Client: My target is an HdeA/HdeB family protein from Gemmobacter, with this sequence: MRQILRATATLAAILLSVGPAAAAPSGAEICKKMIREGRANGMDQRKCLCAHRLAEATLDDDITALLFDSWYRGVNNMSAIERLPNQSRVKKQIATMALTLETRCK

The starting binder is a nanobody: QVQLQESGGGLVQAGGSLRLSCAASGSTSSIIAMGWYRQAPGKEREFVAAINNFGEIKYRDSVKGRFTISRDNAKNTVYLQMNSLKPEDTAVYYCAAEVWGPHGSEEYWGQGTQVTVSS

Predicted complex (target, then binder):
């Protein structure tokens, strides 16, 4: 069974606090916030939710934690993604998602 | 940021072949997938084929075995070899690129190239 780790807790080292109960926002909340704040690049809610589900199905948790944090907070986590272990894995998963997104979320 | 230019369209008789090209320019280092869509008059645009930067390929079922997508990474160019063409393949063919960025991927589109397959 996969365990979801909080990706944002490390910069707030003083807040080595509670475990997984500080839950990541849902795909619906992420997409609504992105659209409301003009960061969805023209995606409507349906397309954004599709992209979120595809990312969850295609990418490992370490990648989605940073990606969805970027979507939700509007920050740029590309450098952090590029420092994740096993970069061949990271790049391959992103490329596979891109191919499937072309066919499924259009 | 990314510009796509299609070429190679034209008029061909049924059973014939055409080769489409799509050259990408601009900020191409972030392109992670490229592909082809088509739109016939009165129809919705539909997926034809795509290839990612690891060489994984997907085709629409109706073109599988007749169409071949390939990529020249040095030229940032994708090709669509279309064999055994049928009148139902008549459409405007659009090149598309997926670019990876901080908010996920963005799509860029070419202007399209006409393919007409006669009787």
């Amino acid at each position: 069974m996969r365990q979801i780790l909080r990706a944002t807790a490390t910069l707030a080292a003083i807040l080595l606090s509670v475990g997984p109960a500080a839950a990541a926002p849902s795909g619906a909340e992420i997409c609504k916030k992105m659209i409301r704040e003009g960061r969805a690049n023209g995606m409507d809610q349906r397309k954004c939710l599709c992209a979120h589900r595809l990312a969850e199905a295609t990418l490992d948790d370490d990648i989605t934690a940073l990606l969805f944090d970027s979507w939700y907070r509007g920050v740029n986590n590309m450098s952090a993604i590029e420092r994740l272990p096993n970069q061949s894995r990271v790049k391959k998963q992103i490329a596979t998602m891109a191919l499937t997104l072309e066919t499924r979320c259009k | 940021q990314v510009q796509l230019q299609e070429s190679g369209g034209g008029l061909v008789q049924a059973g014939g072949s055409l080769r489409l090209s799509c050259a990408a320019s601009g900020s191409t280092s972030s392109i992670i997938a490229m592909g082809w869509y088509r739109q016939a008059p009165g129809k919705e645009r539909e997926f034809v084929a795509a290839i990612n930067n690891f060489g994984e390929i997907k085709y629409r079922d109706s073109v599988k075995g007749r169409f071949t997508i390939s990529r020249d990474n040095a030229k940032n160019t994708v090709y669509l070899q279309m064999n055994s063409l049928k009148p139902e393949d008549t459409a405007v063919y659009y090149c598309a690129a997926e670019v990876w960025g901080p908010h996920g991927s963005e799509e860029y589109w070419g202007q399209g190239t006409q393919v007409t397959v006669s009787s």

Where does it sit?

Consultant: Mainly along a target helix that includes Lys91 through Thr103, and on a neighbouring patch around Leu67 and Met78. All structures and binding effects here are computed, and none of these nanobodies has been made or assayed. Numbering is sequential along each chain and follows no antibody scheme.

Client: What happens with N53L and G104A? Binder Asn53, in CDR2, grazes target Ala95, and Gly104, in CDR3, grazes target Leu67 and Trp71.

Consultant: The variant ranks far lower, with no reliable binding position. Either site may lack room for its new side chain, but the effects cannot be separated.

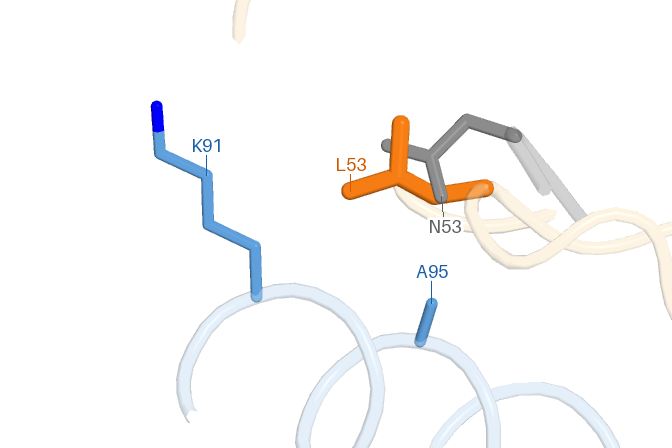
N53L overlaid on the parent's pose near Lys91 and Ala95, with the old side chain gray, the new one orange and target residues blue. Throughout, dashed lines are the polar contacts of just the one model drawn; the discussion ignores those that don't recur across predictions.

Client: What about N53Y with K58F? Besides Asn53's light contact, this alters Lys58, which lies against target Leu99 and Thr103, near the like-charged Arg104.

Consultant: That is a large predicted loss. The binder has no dependable placement, so crowding of CDR2 by the rings is only a possibility.

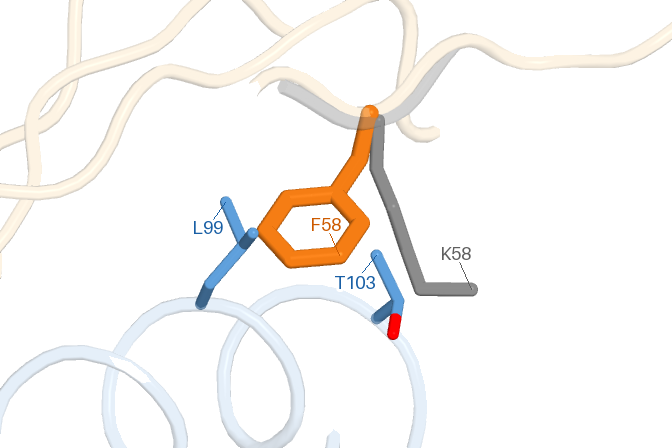
K58F overlaid on the parent's pose, beside target Leu99 and Thr103.

Client: And E107W? Binder Glu107 forms a salt bridge with target Lys106.

Consultant: It ranks about the same. Tryptophan rests on target Glu102, perhaps offsetting the lost bridge and a lost hydrogen bond from binder Tyr37 to that glutamate's backbone. Ties leave the parent sequence unchanged.

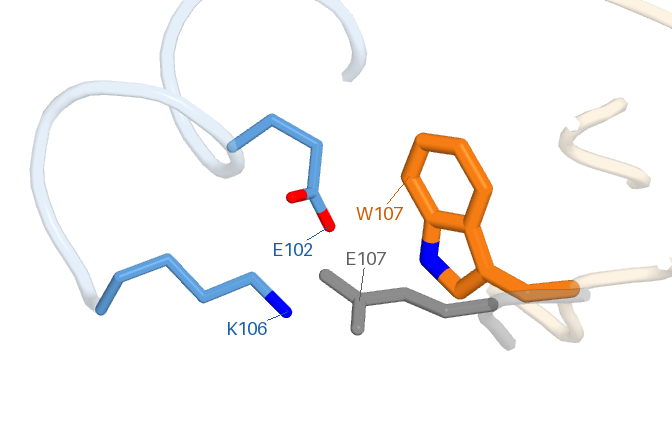
E107W with target Glu102 and Lys106.

Client: Suppose E107Q replaces that bridging glutamate, while A97K changes an alanine that brushes target Glu102.

Consultant: Predicted binding hardly moves. Binder Lys97 finds no steady partner and Gln107 only skims target Glu102, suggesting that the bridge to Lys106 is dispensable.

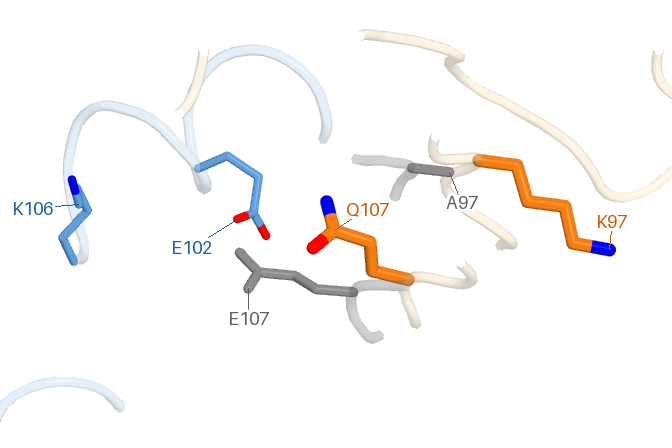
E107Q and A97K with target Glu102 and Lys106.

Client: How does E56L fare? Binder Glu56 leans on target Lys92 and hydrogen-bonds to Thr96.

Consultant: It is predicted to bind far worse, and no convincing complex emerges. Leucine's shape may suit this spot poorly in this parent sequence; the result does not establish that the hydrogen bond is required.

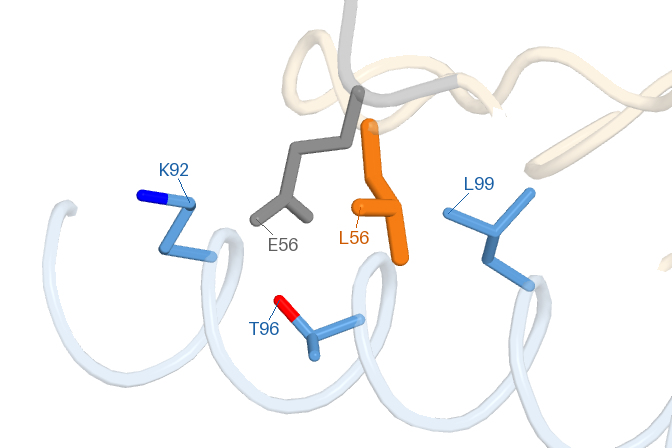
E56L overlaid on the parent's pose, near target Lys92, Thr96 and Leu99.

Client: Take A50V with K58L. Binder Ala50 just reaches target Leu99, which Lys58 contacts along with Thr103.

Consultant: This variant ranks far lower, and its placement is uncertain. Two branched side chains may crowd target Leu99, though neither can be blamed individually.

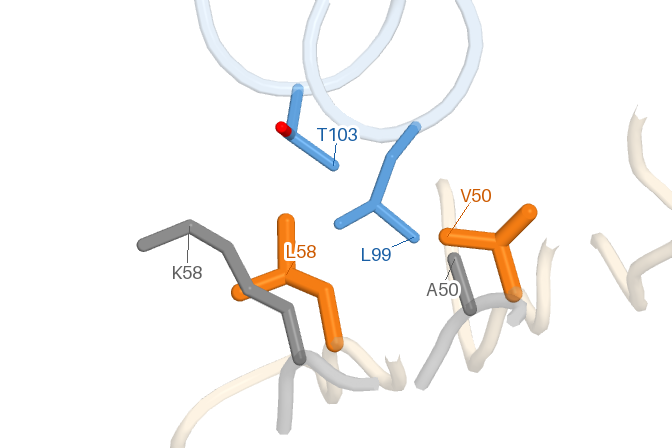
K58L and A50V with target Leu99 and Thr103.

Client: What of N52K with F54Y? Binder Asn52 hydrogen-bonds to the backbone of target Ala95, and Phe54 covers target Lys91, Lys92 and Ala95.

Consultant: The predicted loss is large, leaving no trustworthy pose. A long, positive lysine may substitute poorly for a short amide near the target's lysines, but the tyrosine could also contribute.

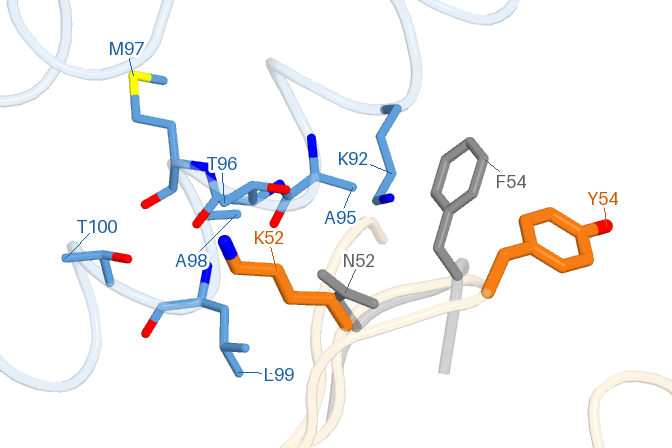
F54Y and N52K overlaid on the parent's pose, near target Lys92, Ala95 and Leu99.

Client: And S105F? Binder Ser105 makes only faint contact with target Leu101.

Consultant: It is predicted to bind better and becomes the parent sequence. The ring lies against target Ile94, Met97, Ala98 and Leu101. Covering this hydrophobic helix face, which serine is too small to do, probably outweighs losing binder Tyr37's backbone hydrogen bond and Trp100's contact with target Met97.

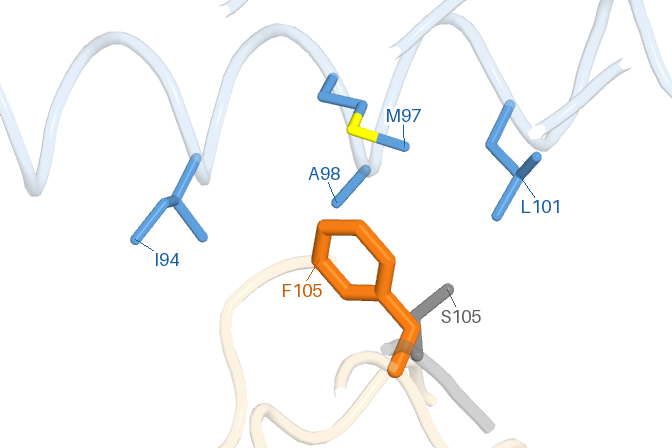
S105F with target Ile94, Met97, Ala98 and Leu101.

Client: What about E56Y with E107R? Binder Glu56 contacts target Lys92 and Thr96, while Glu107 now sits near the like-charged target Glu102.

Consultant: The pair ranks far lower, without a credible docking position. Arginine should complement target Glu102, so the bulky tyrosine is my suspect, though it is not tried alone.

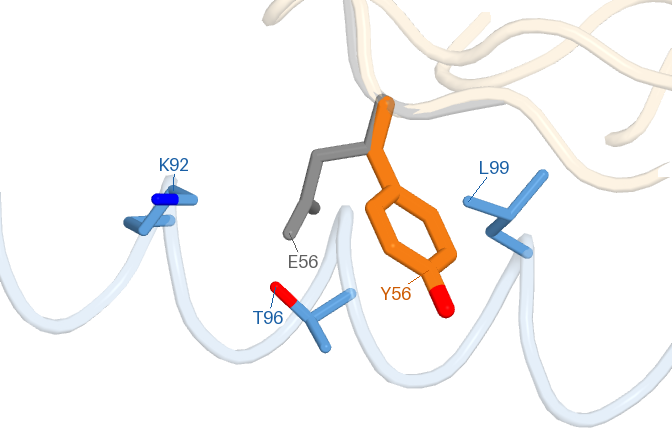
E56Y overlaid on the parent's pose, near target Lys92, Thr96 and Leu99.

Client: Consider E98I with H103Y. Binder Glu98 presses against target Glu102; His103 touches target Gly74 and makes a backbone hydrogen bond to Trp71.

Consultant: That is a predicted gain, and both mutations join the parent sequence. Ile98 keeps the contact without the like charge. Tyr103 spreads over target Arg39, Ser70 and Gly74, hydrogen-bonding to Gly74's backbone, and binder Pro102 picks up target Met78. Less repulsion, broader packing or both may be responsible.

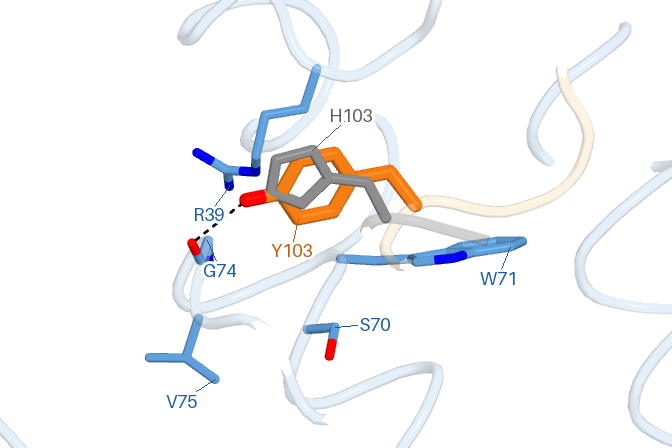
H103Y with target Arg39, Ser70, Trp71 and Gly74.

Client: How about I98E with W100L? Binder Ile98 touches target Glu102, and Trp100 spans target Leu67, Met78 and Ile94.

Consultant: It is predicted to bind worse. The like-charge pairing returns, and leucine keeps target Met78 and Ile94 but misses Leu67. Repulsion and reduced hydrophobic coverage are both plausible costs.

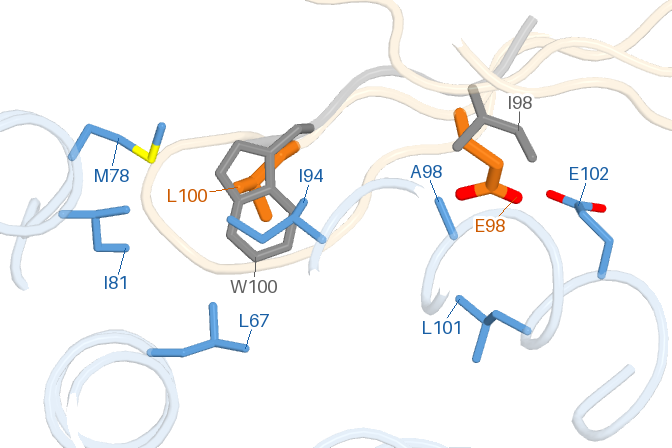
W100L and I98E with target Leu67, Met78, Ile94 and Glu102.

Client: And F54I, replacing the ring that lies over target Lys91, Lys92 and Ala95?

Consultant: The variant ranks lower. Isoleucine no longer reaches target Lys91, and a new salt bridge from binder Glu56 to target Lys92 does not compensate. A broad ring probably covers the lysines' hydrocarbon stems better.

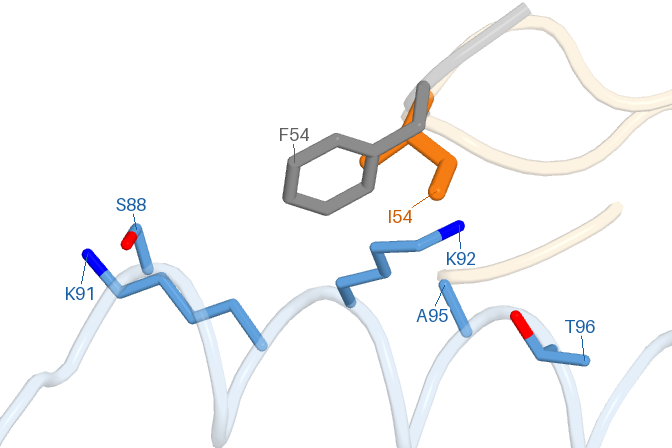
F54I with target Lys91, Lys92 and Ala95.

Client: What do I32V and E107K do? Binder Ile32, in CDR1, rests on target Ala98, and Glu107 remains near target Glu102.

Consultant: Together they rank higher, and both enter the parent sequence. Lys107 forms a salt bridge with target Glu102, while Val32 only grazes target Ile94, Ala95 and Ala98. Turning repulsion into attraction is the likelier explanation, although the valine's share is unknown.

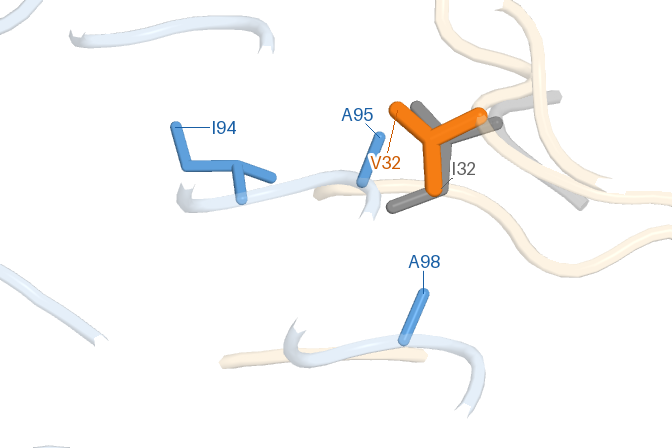
I32V with target Ile94, Ala95 and Ala98.

Client: Then Y103G with K107V? Binder Tyr103 covers target Arg39, Ser70 and Gly74, and Lys107 holds that salt bridge.

Consultant: This brings a predicted loss. Gly103 merely brushes target Met34 and Trp71, and Val107 scarcely reaches target Glu102. Losing the ring's contacts, the charge pair or both could account for it.

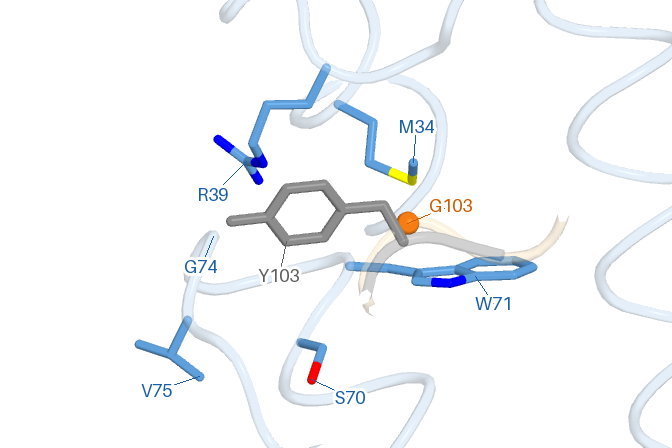
Y103G with target Met34, Arg39, Ser70, Trp71 and Gly74.

Client: What about E56V? Binder Glu56 lies against target Lys92 and Thr96, hydrogen-bonding to the latter.

Consultant: It ranks about level, so the parent sequence stays. Valine contacts target Leu99 instead, suggesting that the hydrogen bond is replaceable. Its compactness may explain the contrast with leucine and tyrosine, but those variants also have different parent sequences.

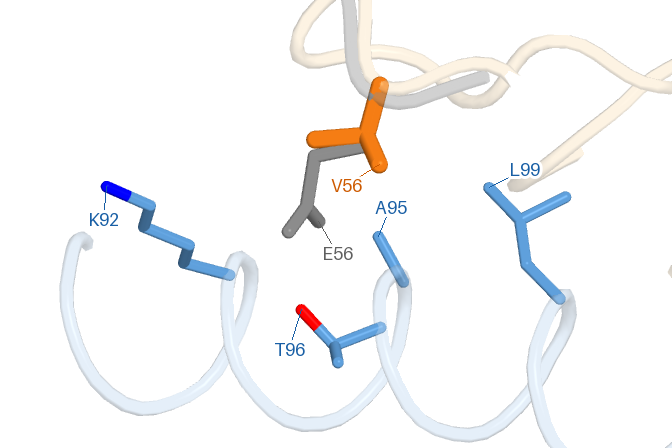
E56V with target Lys92, Thr96 and Leu99.

Client: And Y103D with E106Y? Binder Tyr103 has its contacts around target Gly74, and Glu106 just skims target Asn41.

Consultant: Predicted binding is essentially unchanged, and neither is kept. Asp103 makes a salt bridge with target Arg39 and Tyr106 settles against target Asn41, which may make up for the lost ring.

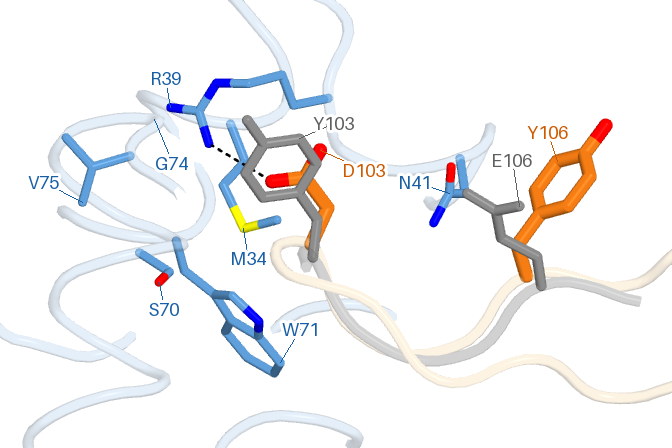
Y103D and E106Y with target Arg39, Asn41 and Gly74.

Client: How do P102V and Y103F compare? Binder Pro102 touches target Asn76 and Met78, and Tyr103 hydrogen-bonds to target Gly74's backbone.

Consultant: The variant roughly ties with the parent sequence and is not carried forward. Val102 keeps proline's contacts and adds a backbone hydrogen bond to target Ser70. Phe103 retains the ring's packing without the bond to target Gly74, so the hydroxyl seems either minor or compensated for.

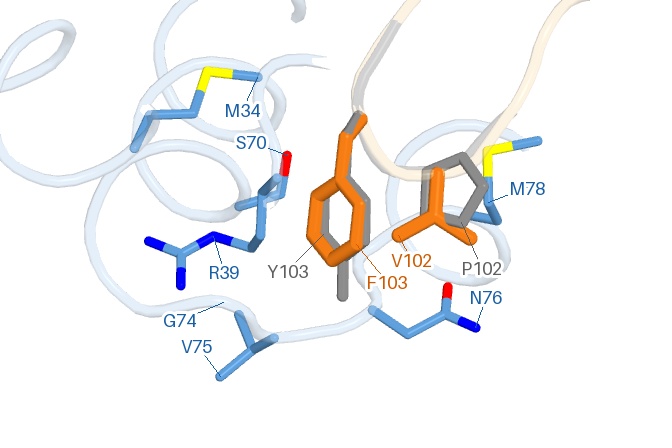
Y103F and P102V with target Arg39, Ser70, Gly74, Asn76 and Met78.

Client: What about N52M? Binder Asn52 sits against target Ala95 and Leu99, hydrogen-bonding to Ala95's backbone.

Consultant: It is predicted to bind far worse. Methionine touches both residues but cannot donate that bond. Binder Phe47 also loses target Glu102 and Thr103, and binder Phe54 loses target Lys91, so the small amide probably helps seat the nanobody along the helix.

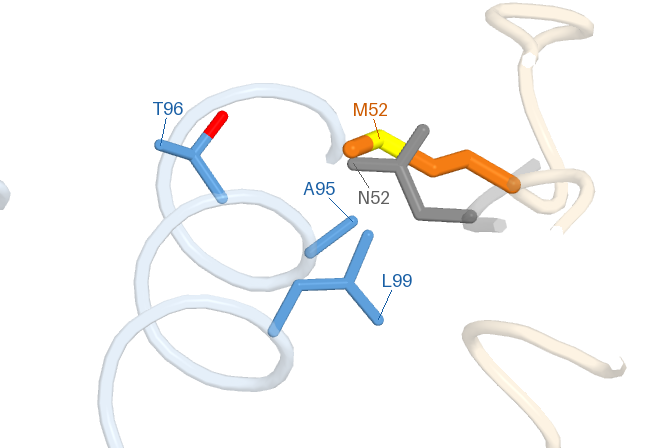
N52M with target Ala95, Thr96 and Leu99.

Client: Which design ranks highest overall?

Consultant: The one carrying I32V, E98I, H103Y, S105F and E107K. It is predicted to bind far better than the start, with a confidently modelled interface: QVQLQESGGGLVQAGGSLRLSCAASGSTSSIVAMGWYRQAPGKEREFVAAINNFGEIKYRDSVKGRFTISRDNAKNTVYLQMNSLKPEDTAVYYCAAIVWGPYGFEKYWGQGTQVTVSS

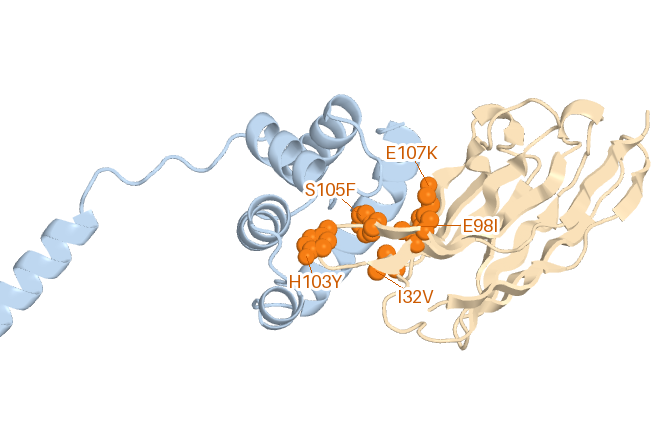
The final complex, with the target pale blue, the binder pale orange and side chains that differ from the start as orange spheres.

Client: So what does this target want from a binder?

Consultant: The predictions favor large aromatic side chains in CDR3. The clearest case is Phe105, on the target's hydrophobic face from Ile94 to Leu101. Paired mutations also support Trp100 against target Leu67 and Ile94, and a ring at 103 near target Arg39, although aspartate there is tolerated alongside E106Y. Around target Glu102, again on paired evidence, they favor uncharged Ile98 and positive Lys107 over glutamates, with the binder's framework Tyr37 and Phe47 adding contacts.

In CDR2, they favor keeping Asn52 for its hydrogen bond to the target backbone and Phe54 for its reach, with glutamate or compact valine at 56. They argue against long side chains at 52, leucine or tyrosine at 56, and removing the ring at 103 together with the lysine at 107. Binder Asn53 and Lys58 are safest left alone, since every variant changing them ranks far lower, though always with a second mutation present.